Nanobody design against an Actinomycetes NIPSNAP family protein

The binder covered a surface of the target, a NIPSNAP family containing protein from Actinomycetes, made of helices, neighbouring strands and loop residues. This surface mixed aliphatic and aromatic side chains with charged arginines and glutamates. All structures here were predictions, and every statement about binding rests on scoring those predicted interfaces, not on measurement.

Target sequence: MLYEVREYMVIPGRLSTVIELFNEVTLGLFAKHEMDLVHIGRTWIGQESLNELVYTMRFNDLAEMESKWTAFLQDPEWIAAITAKEADGPLYQSIRRRLLDPGPFDVKAG

Starting nanobody (VHH) sequence: QVQLVESGGGLVQPGRSLRLSCAASGYILSDFFTAWYRQAPGKQRELVASIGFLGTTNYADSVKGRFTISRDNGKNTVYLQMNSLKPEDTAVYYCNVENLGYWGQGTQVTVSS

The predicted pose of the binder on its target:
């Protein structure tokens, strides 16, 4: 089991468009492709506050993560949506990604 | 700012080879999915080849066995080696990271006798 954290730094003025993209399309496609979204939020306090969104996905292993992202990125609904949302320019200044192994920590599920 | 720059296109005879390059700034390409797409006049943009962050590659049936996608992490660059080129491979070729950002102008590949 592993967690993928994605940090999307949004180009100023484009945050509302990014929120629309996620709510109208991206979240539904995560569900369609059985991608387990753990949490999503807009950075409220921090260096990139109010201009960054952060979300975490959970996967059983690296092969599942790559396979499901491949299917998502090839989905015609995704391609159409991102093409439309970026018709007037890119949405993101940068994207950072990290993988977390939940071991060696003994976090007890409540 | 994030930028992707395609290069390496040109006019070649059928059966020849070209190597396209996609250089990135602002992304670490090994962290993401990168793909080559192509678009001929009057046609929809189609996926040609992709490389995942584990290095797993995928190819459109029309290019399988002839094209090879690869990544040089040290140069933060993705390549498309195109062998045995055919007139139907004529198109503008684009690289893109996870379908994000500007698609740019691409690089023209023309295969003609």
């Amino acid at each position: 089991m592993l967690y993928e954290v994605r940090e999307y730094m949004v180009i100023p003025g484009r945050l509302s468009t990014v929120i629309e993209l996620f709510n109208e399309v991206t979240l539904g496609l995560f569900a369609k492709h059985e991608m387990d979204l753990v949490h999503i939020g807009r950075t409220w306090i921090g260096q990139e506050s109010l201009n960054e969104l952060v979300y975490t996905m959970r996967f059983n292993d690296l092969a599942e993560m790559e396979s499901k992202w491949t299917a998502f990125l090839q989905d015609p609904e995704w391609i159409a949506a991102i093409t439309a949302k970026e018709a007037d320019g890119p949405l993101y200044q940068s994207i950072r990604r990290r993988l977390l192994d939940p071991g060696p920590f003994d976090v007890k599920a409540g | 700012q994030v930028q992707l720059v395609e290069s390496g296109g040109g006019l070649v005879q059928p059966g020849r080879s070209l190597r396209l390059s996609c250089a990135a700034s602002g992304y670490i390409l090994s962290d993401f999915f990168t793909a080559w797409y192509r678009q001929a006049p009057g046609k929809q943009r189609e996926l040609v080849a992709s490389i995942g962050f584990l290095g797993t590659t995928n190819y459109a049936d029309s290019v399988k066995g002839r094209f090879t996608i690869s990544r040089d992490n040290g140069k933060n660059t993705v390549y498309l080696q195109m062998n045995s080129l055919k007139p139907e491979d004529t198109a503008v070729y684009y690289c893109n990271v996870e379908n994000l950002g500007y698609w740019g102008q691409g690089t023209q590949v023309t295969v003609s006798s």

Residues are numbered sequentially along each chain, not by an antibody scheme. In the starting model, the binder's CDR1 reached target Ile95 and Arg97 on a strand and Leu73 on a helix. CDR2 gathered around target Glu66, while CDR3 spanned target Arg6, Trp78, Ile82, Glu86 and Pro90. Every mutation was made in the binder, on the running best, which at first was the starting design.

Variant 1. E98L, in CDR3, was predicted to destabilize the complex and was dropped. Binder Glu98 had formed a salt bridge with target Arg6 while resting against Leu73. Leucine could offer a nonpolar surface but no counter-charge, so the loss of that ion pair was a likely cause. The variant could not be placed reliably on the target, which left its new contacts unknown.

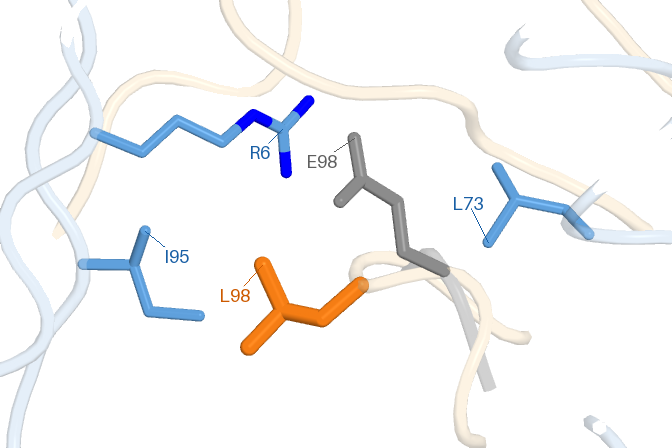
E98L laid onto the earlier pose near target Arg6, Leu73 and Ile95, with the old side chain gray, the new one orange and target residues blue. Dashes in these pictures mark polar contacts in a single prediction; some don't hold up in repeat predictions, and the text doesn't count them.

Variant 2. G52I, in CDR2, left the score essentially unchanged. Binder Gly52 had only grazed target Glu66, and isoleucine made fuller contact with it, but the backbone hydrogen bond between binder Phe53 and Glu66 disappeared. The gain and the loss may have cancelled, and the starting design remained the running best.

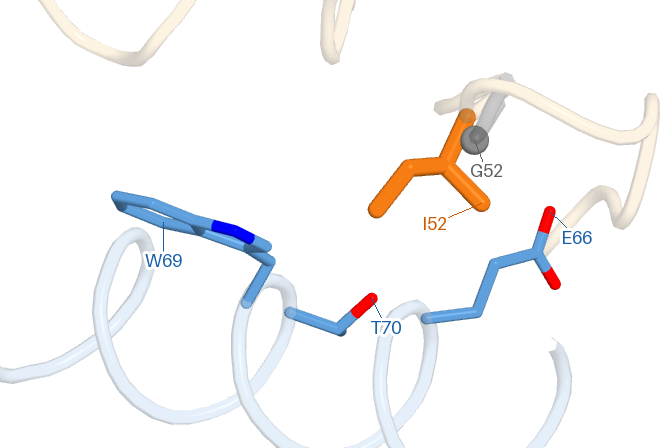
G52I with target Glu66, Trp69 and Thr70.

Variant 3. With L54Q, also in CDR2, predicted stability stayed about level, and the mutation was not kept. Like leucine, binder Gln54 lay against target Leu62 and Glu66 and held a backbone hydrogen bond to Glu66. The position evidently tolerated a neutral polar group, perhaps because glutamine's methylenes could stand in for part of the leucine.

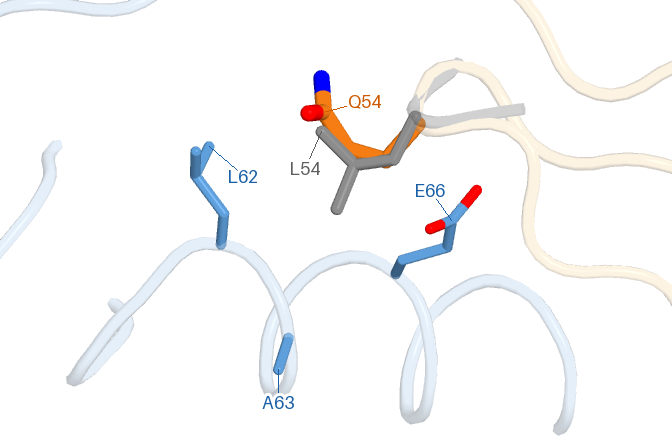
L54Q with target Leu62, Ala63 and Glu66.

Variant 4. Y102F, at the end of CDR3, was neither superior nor inferior by the score. Binder Tyr102 had rested on target Pro90, whereas phenylalanine only brushed Tyr92 and Gln93. The hydroxyl therefore seemed dispensable, although the contacts did not explain why leaving Pro90 cost so little. Tyrosine was retained.

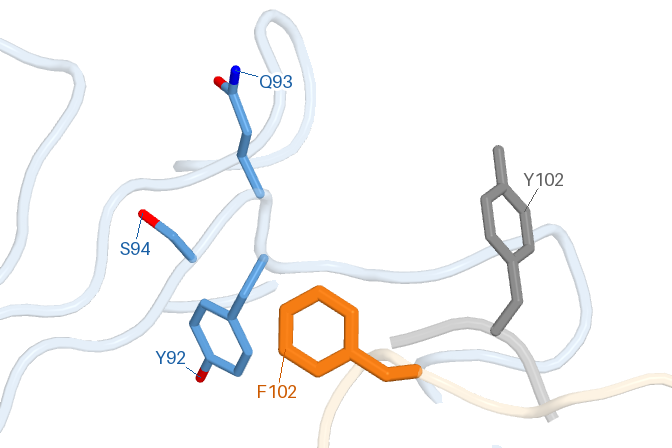
Y102F with target Tyr92, Gln93 and Ser94, the old binder laid onto the new pose.

Variant 5. L54D was predicted to destabilize the complex greatly and was discarded. Binder Leu54 had touched target Leu62 and Glu66, and with aspartate there the model found no dependable binding arrangement. Since glutamine had been tolerated, polarity alone was an unlikely cause. More probably the short, negative side chain was repelled by Glu66 and covered Leu62 poorly.

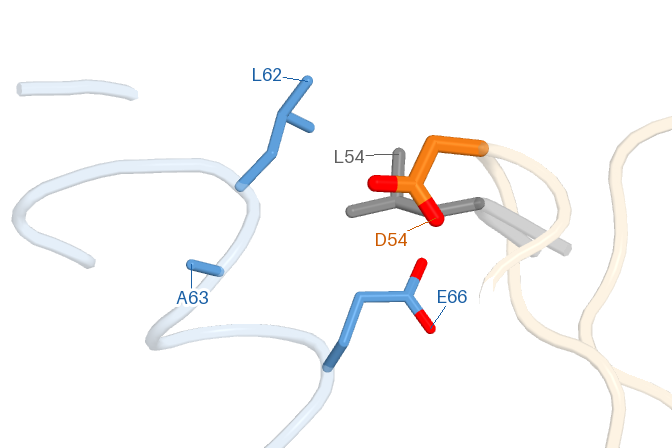
L54D with target Leu62, Ala63 and Glu66.

Variant 6. Y27F/G52A/N58T/L100R proved superior by the score and became the running best. In CDR1, binder Phe27 kept the tyrosine's contact with target Ile95. In CDR2, Ala52 settled against target Glu66, and Thr58 made no consistent contact where asparagine had skimmed Thr70. In CDR3, Leu100 had lain against target Trp78, Ile82 and Tyr92; arginine kept only Tyr92 and brought its positive charge near target Arg6, normally an unfavorable pairing. Elsewhere, binder Val2 gained contact with target Pro90 and Tyr92, including a hydrogen bond between its backbone and that of Tyr92. Binder Phe33 lost target Thr70, and Phe53 lost its backbone hydrogen bond to Glu66. The closer fit of the N-terminus may have outweighed these costs, but no single mutation could be credited.

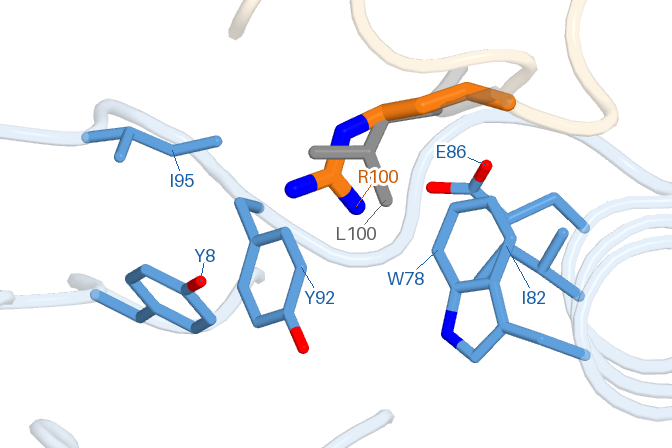
L100R with target Tyr8, Trp78, Ile82, Glu86, Tyr92 and Ile95.

Variant 7. Y102S scored as inferior to the new running best and was set aside. Serine scarcely reached target Pro90, on which the tyrosine ring had rested. Binder Arg100 gained contact with target Ile95, but Val2 lost its hold on Pro90 and Tyr92, hydrogen bond included. Together with the neutral result for phenylalanine, this suggested that a ring at position 102 mattered, possibly in part by supporting the binder's N-terminus.

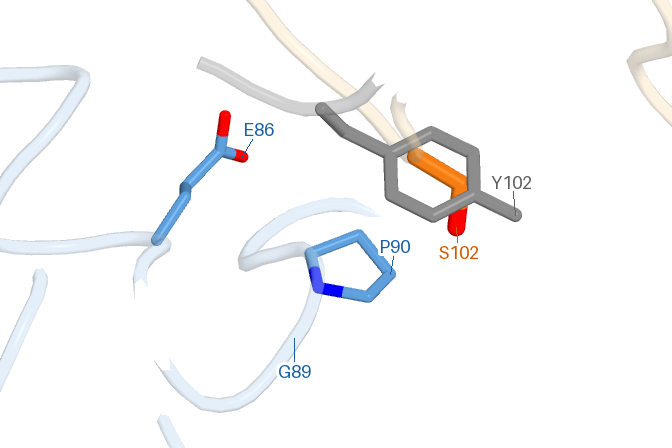
Y102S with target Glu86, Gly89 and Pro90.

Variant 8. For F32L/F33K/L54N/Y102P, the prediction was a severely destabilized complex, and none of the mutations was kept. No trustworthy pose emerged. In the running best, binder Phe32 had lain against target Arg6, Ile95 and Arg97, Phe33 against Leu73, Leu54 against Leu62 and Glu66, and Tyr102 against Pro90. Removing so much aromatic and nonpolar surface at once was a plausible cause, though the share of each mutation was unknown.

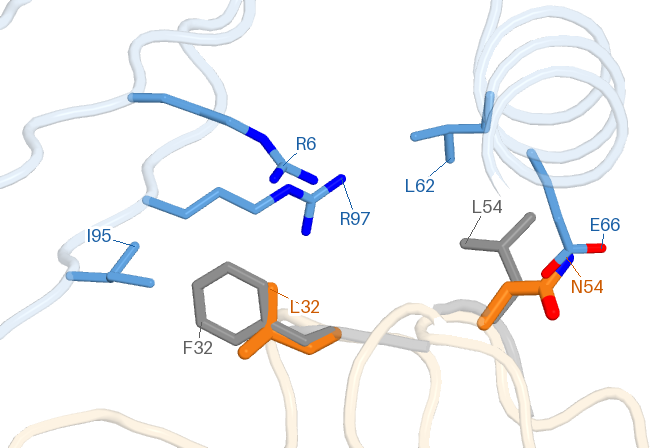
F32L and L54N laid onto the earlier pose, with target Arg6, Leu62, Glu66, Ile95 and Arg97.

Variant 9. F33W, in CDR1, was predicted to stabilize the complex and was carried forward. Binder Trp33 sat against target Leu73, as phenylalanine had, and its larger ring system may have covered that helix residue more fully. There were also shifts farther away: binder Gln1 gained target Pro90 and Arg100 gained Ile82, while Val2 lost Ser94. Some of the benefit could thus have come from a small reseating of the whole binder.

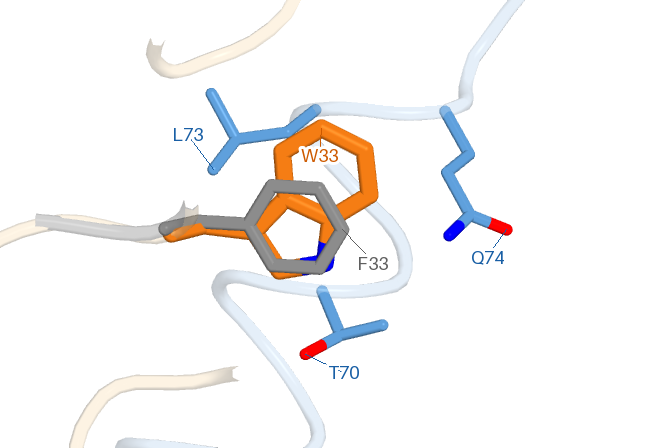
F33W with target Thr70, Leu73 and Gln74.

Variant 10. F32R/L54M/G101R/Y102D came out far inferior by the score and was abandoned. The binding mode became too uncertain to read. Arginine replaced binder Phe32, which had sat next to target Arg6 and Arg97, and aspartate replaced Tyr102, which by now touched Glu86 as well as Pro90. Either could have introduced like-charge repulsion. The variant also altered binder Leu54, beside target Leu62 and Glu66, and Gly101, whose backbone had hydrogen-bonded to Glu86, so the cause could not be isolated.

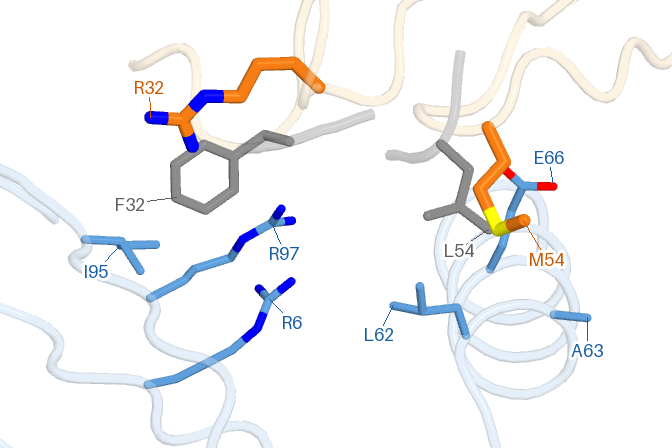
L54M and F32R with target Arg6, Leu62, Ala63, Glu66, Ile95 and Arg97.

Variant 11. F27L/D31L/L54K/G101E was predicted to destabilize the complex sharply, so the running best stood. Again the model gave no reliable placement. Binder Phe27 had by then made only light contact with target Ile95, while Asp31 had lain against Arg97 and hydrogen-bonded to it through the backbone. D31L removed a negative charge beside that arginine, and G101E added one beside target Glu86. Lysine at position 54 might have complemented target Glu66, but any such benefit could not be seen in this combination.

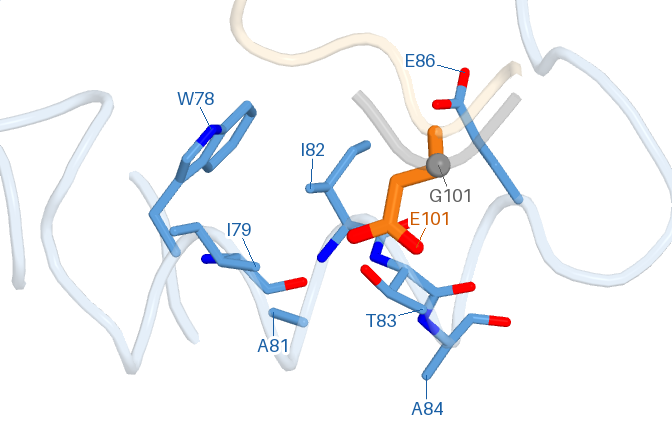
G101E laid onto the earlier pose, with nearby target residues including Trp78, Ile79, Ile82, Thr83 and Glu86.

Variant 12. R100S, in CDR3, was inferior by the score and was not adopted. Binder Arg100 had lain along target Ile82 despite its nearness to Arg6, whereas serine made only glancing contact with Ile82 and Glu86. Binder Gln1 also lost target Ile11 and Pro90, and Val2 lost Pro90 while regaining Ser94. Relieving the like-charge pairing apparently did not make up for losing arginine's long side chain.

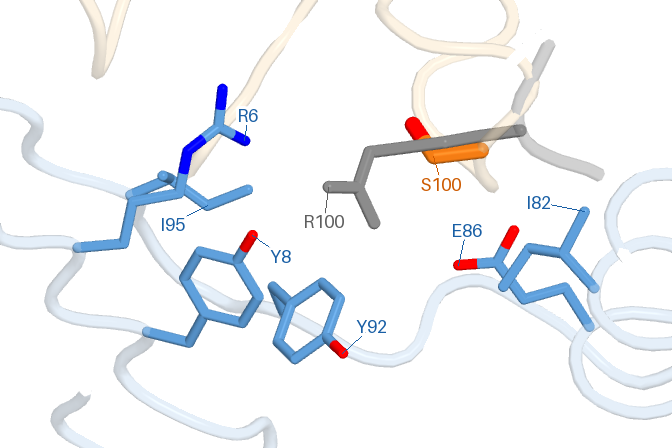
R100S with target Arg6, Tyr8, Ile82, Glu86, Tyr92 and Ile95.

Variant 13. Y102W gave a complex predicted to be more stable, and it took over as the running best. Binder Trp102 touched target Glu86 and Pro90, just as tyrosine had, and Val2 recovered its contact with Ser94. With the ring's partners unchanged, the gain may have come from the broader face that tryptophan offered to proline. This reading also fitted the neutral result for phenylalanine and the poorer one for serine.

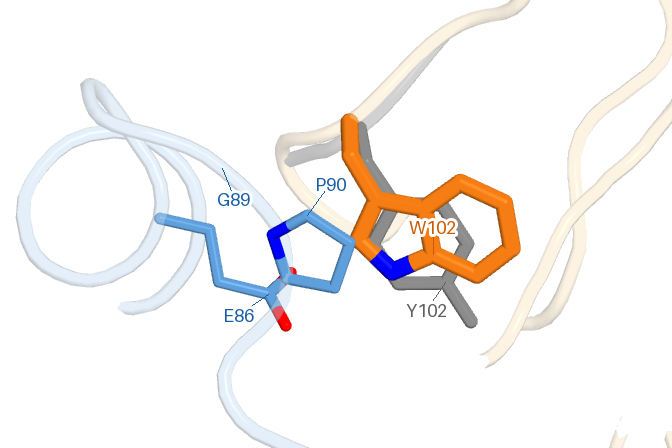
Y102W with target Glu86, Gly89 and Pro90.

Variant 14. G26D/F53E/E98D/R100K was much inferior by the score and was rejected. In CDR1, binder Gly26 had shared a backbone hydrogen bond with target Ile95, and aspartate made no lasting contact. Binder Phe53 had lain among target Met65, Glu66, Trp69 and Arg97; glutamate kept Met65 and formed a salt bridge with Arg97, but lost Trp69 and sat close to the like-charged Glu66. Binder Asp98 preserved the salt bridge to target Arg6 and the contact with Leu73, though not the backbone hydrogen bond to Trp78. Lys100 lay against target Tyr92 and Ile95 instead of Ile82. The binder's N-terminus lost contacts with target Ile11, Pro90 and Tyr92, while its Leu47 and Thr58 picked up Gln74. The new interactions seemingly fell well short of replacing the lost packing and backbone bonds, although no one mutation could be blamed.

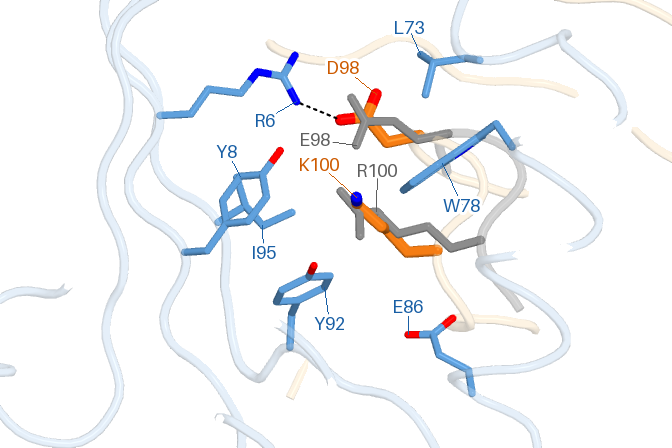
R100K and E98D with target residues including Arg6, Leu73, Trp78, Tyr92 and Ile95.

Variant 15. With F53Q/L54A/E98D/G101D, a large destabilization was predicted, and the running best was unchanged. No credible pose was available to show the new contacts. The CDR2 mutations removed much of the nonpolar surface that had faced target Leu62, Met65 and Trp69. In CDR3, E98D shortened the partner of target Arg6, and G101D put an acid where the backbone had bonded to Glu86. Any of these could have contributed.

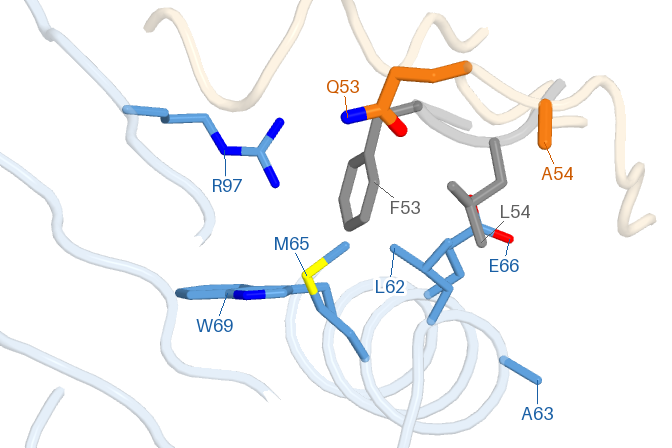
F53Q and L54A with target Leu62, Ala63, Met65, Glu66, Trp69 and Arg97.

Variant 16. R100G was predicted to destabilize the complex markedly and was not kept. Like serine, binder Gly100 hardly reached target Ile82 and Glu86, and the penalty was greater. Both results pointed to a need for side-chain bulk against Ile82. The contacts did not account for the extra cost of glycine, which may have made CDR3 more flexible.

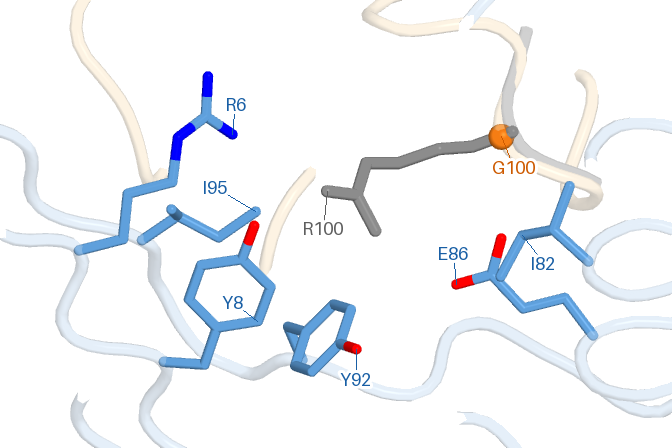
R100G with target Arg6, Tyr8, Ile82, Glu86, Tyr92 and Ile95.

The best design overall was variant 13, which carried Y27F/F33W/G52A/N58T/L100R/Y102W. It was far superior to the starting design by the score, and its interface was predicted with confidence.

Final nanobody sequence: QVQLVESGGGLVQPGRSLRLSCAASGFILSDFWTAWYRQAPGKQRELVASIAFLGTTTYADSVKGRFTISRDNGKNTVYLQMNSLKPEDTAVYYCNVENRGWWGQGTQVTVSS

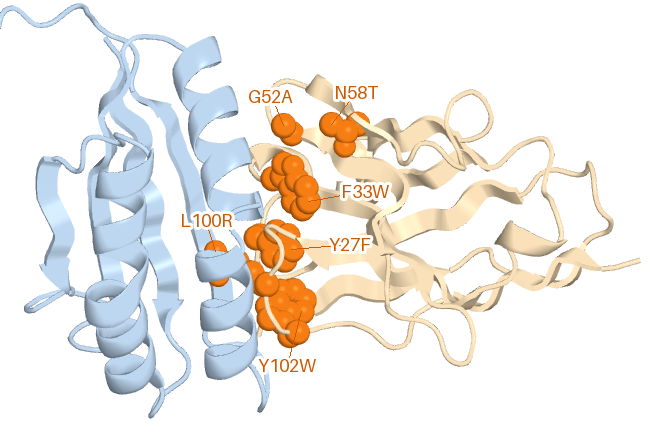
The final complex, with the target pale blue, the binder pale orange and the side chains that differ from the start as orange spheres.

For this target, the predictions favored large aromatic side chains at binder positions 33 and 102, with tryptophan the best tried against both target Leu73 and the Glu86–Pro90 patch. They also favored Glu98 as a partner for target Arg6, and a long side chain at position 100 reaching Ile82, where arginine outscored serine and glycine despite the nearby positive charge. Position 54 accepted leucine or glutamine beside target Leu62 and Glu66.

Binder Phe32, against target Arg6, Ile95 and Arg97, and Phe53, against Met65, Glu66, Trp69 and Arg97, also carried the modelled interface, though neither was mutated alone. Backbone hydrogen bonds completed it, linking binder Val2 to target Tyr92 and Gln93, Gly26 to Ile95, Asp31 to Arg97 and Gly101 to Glu86.

The clearest choices to avoid, by these predictions, were aspartate at binder position 54, leucine in place of Glu98, and very small residues at 100 or 102. More tentatively, because the evidence came from combined mutations, the predictions argued against trading the aromatic rings for charged side chains or replacing Gly26 and Gly101.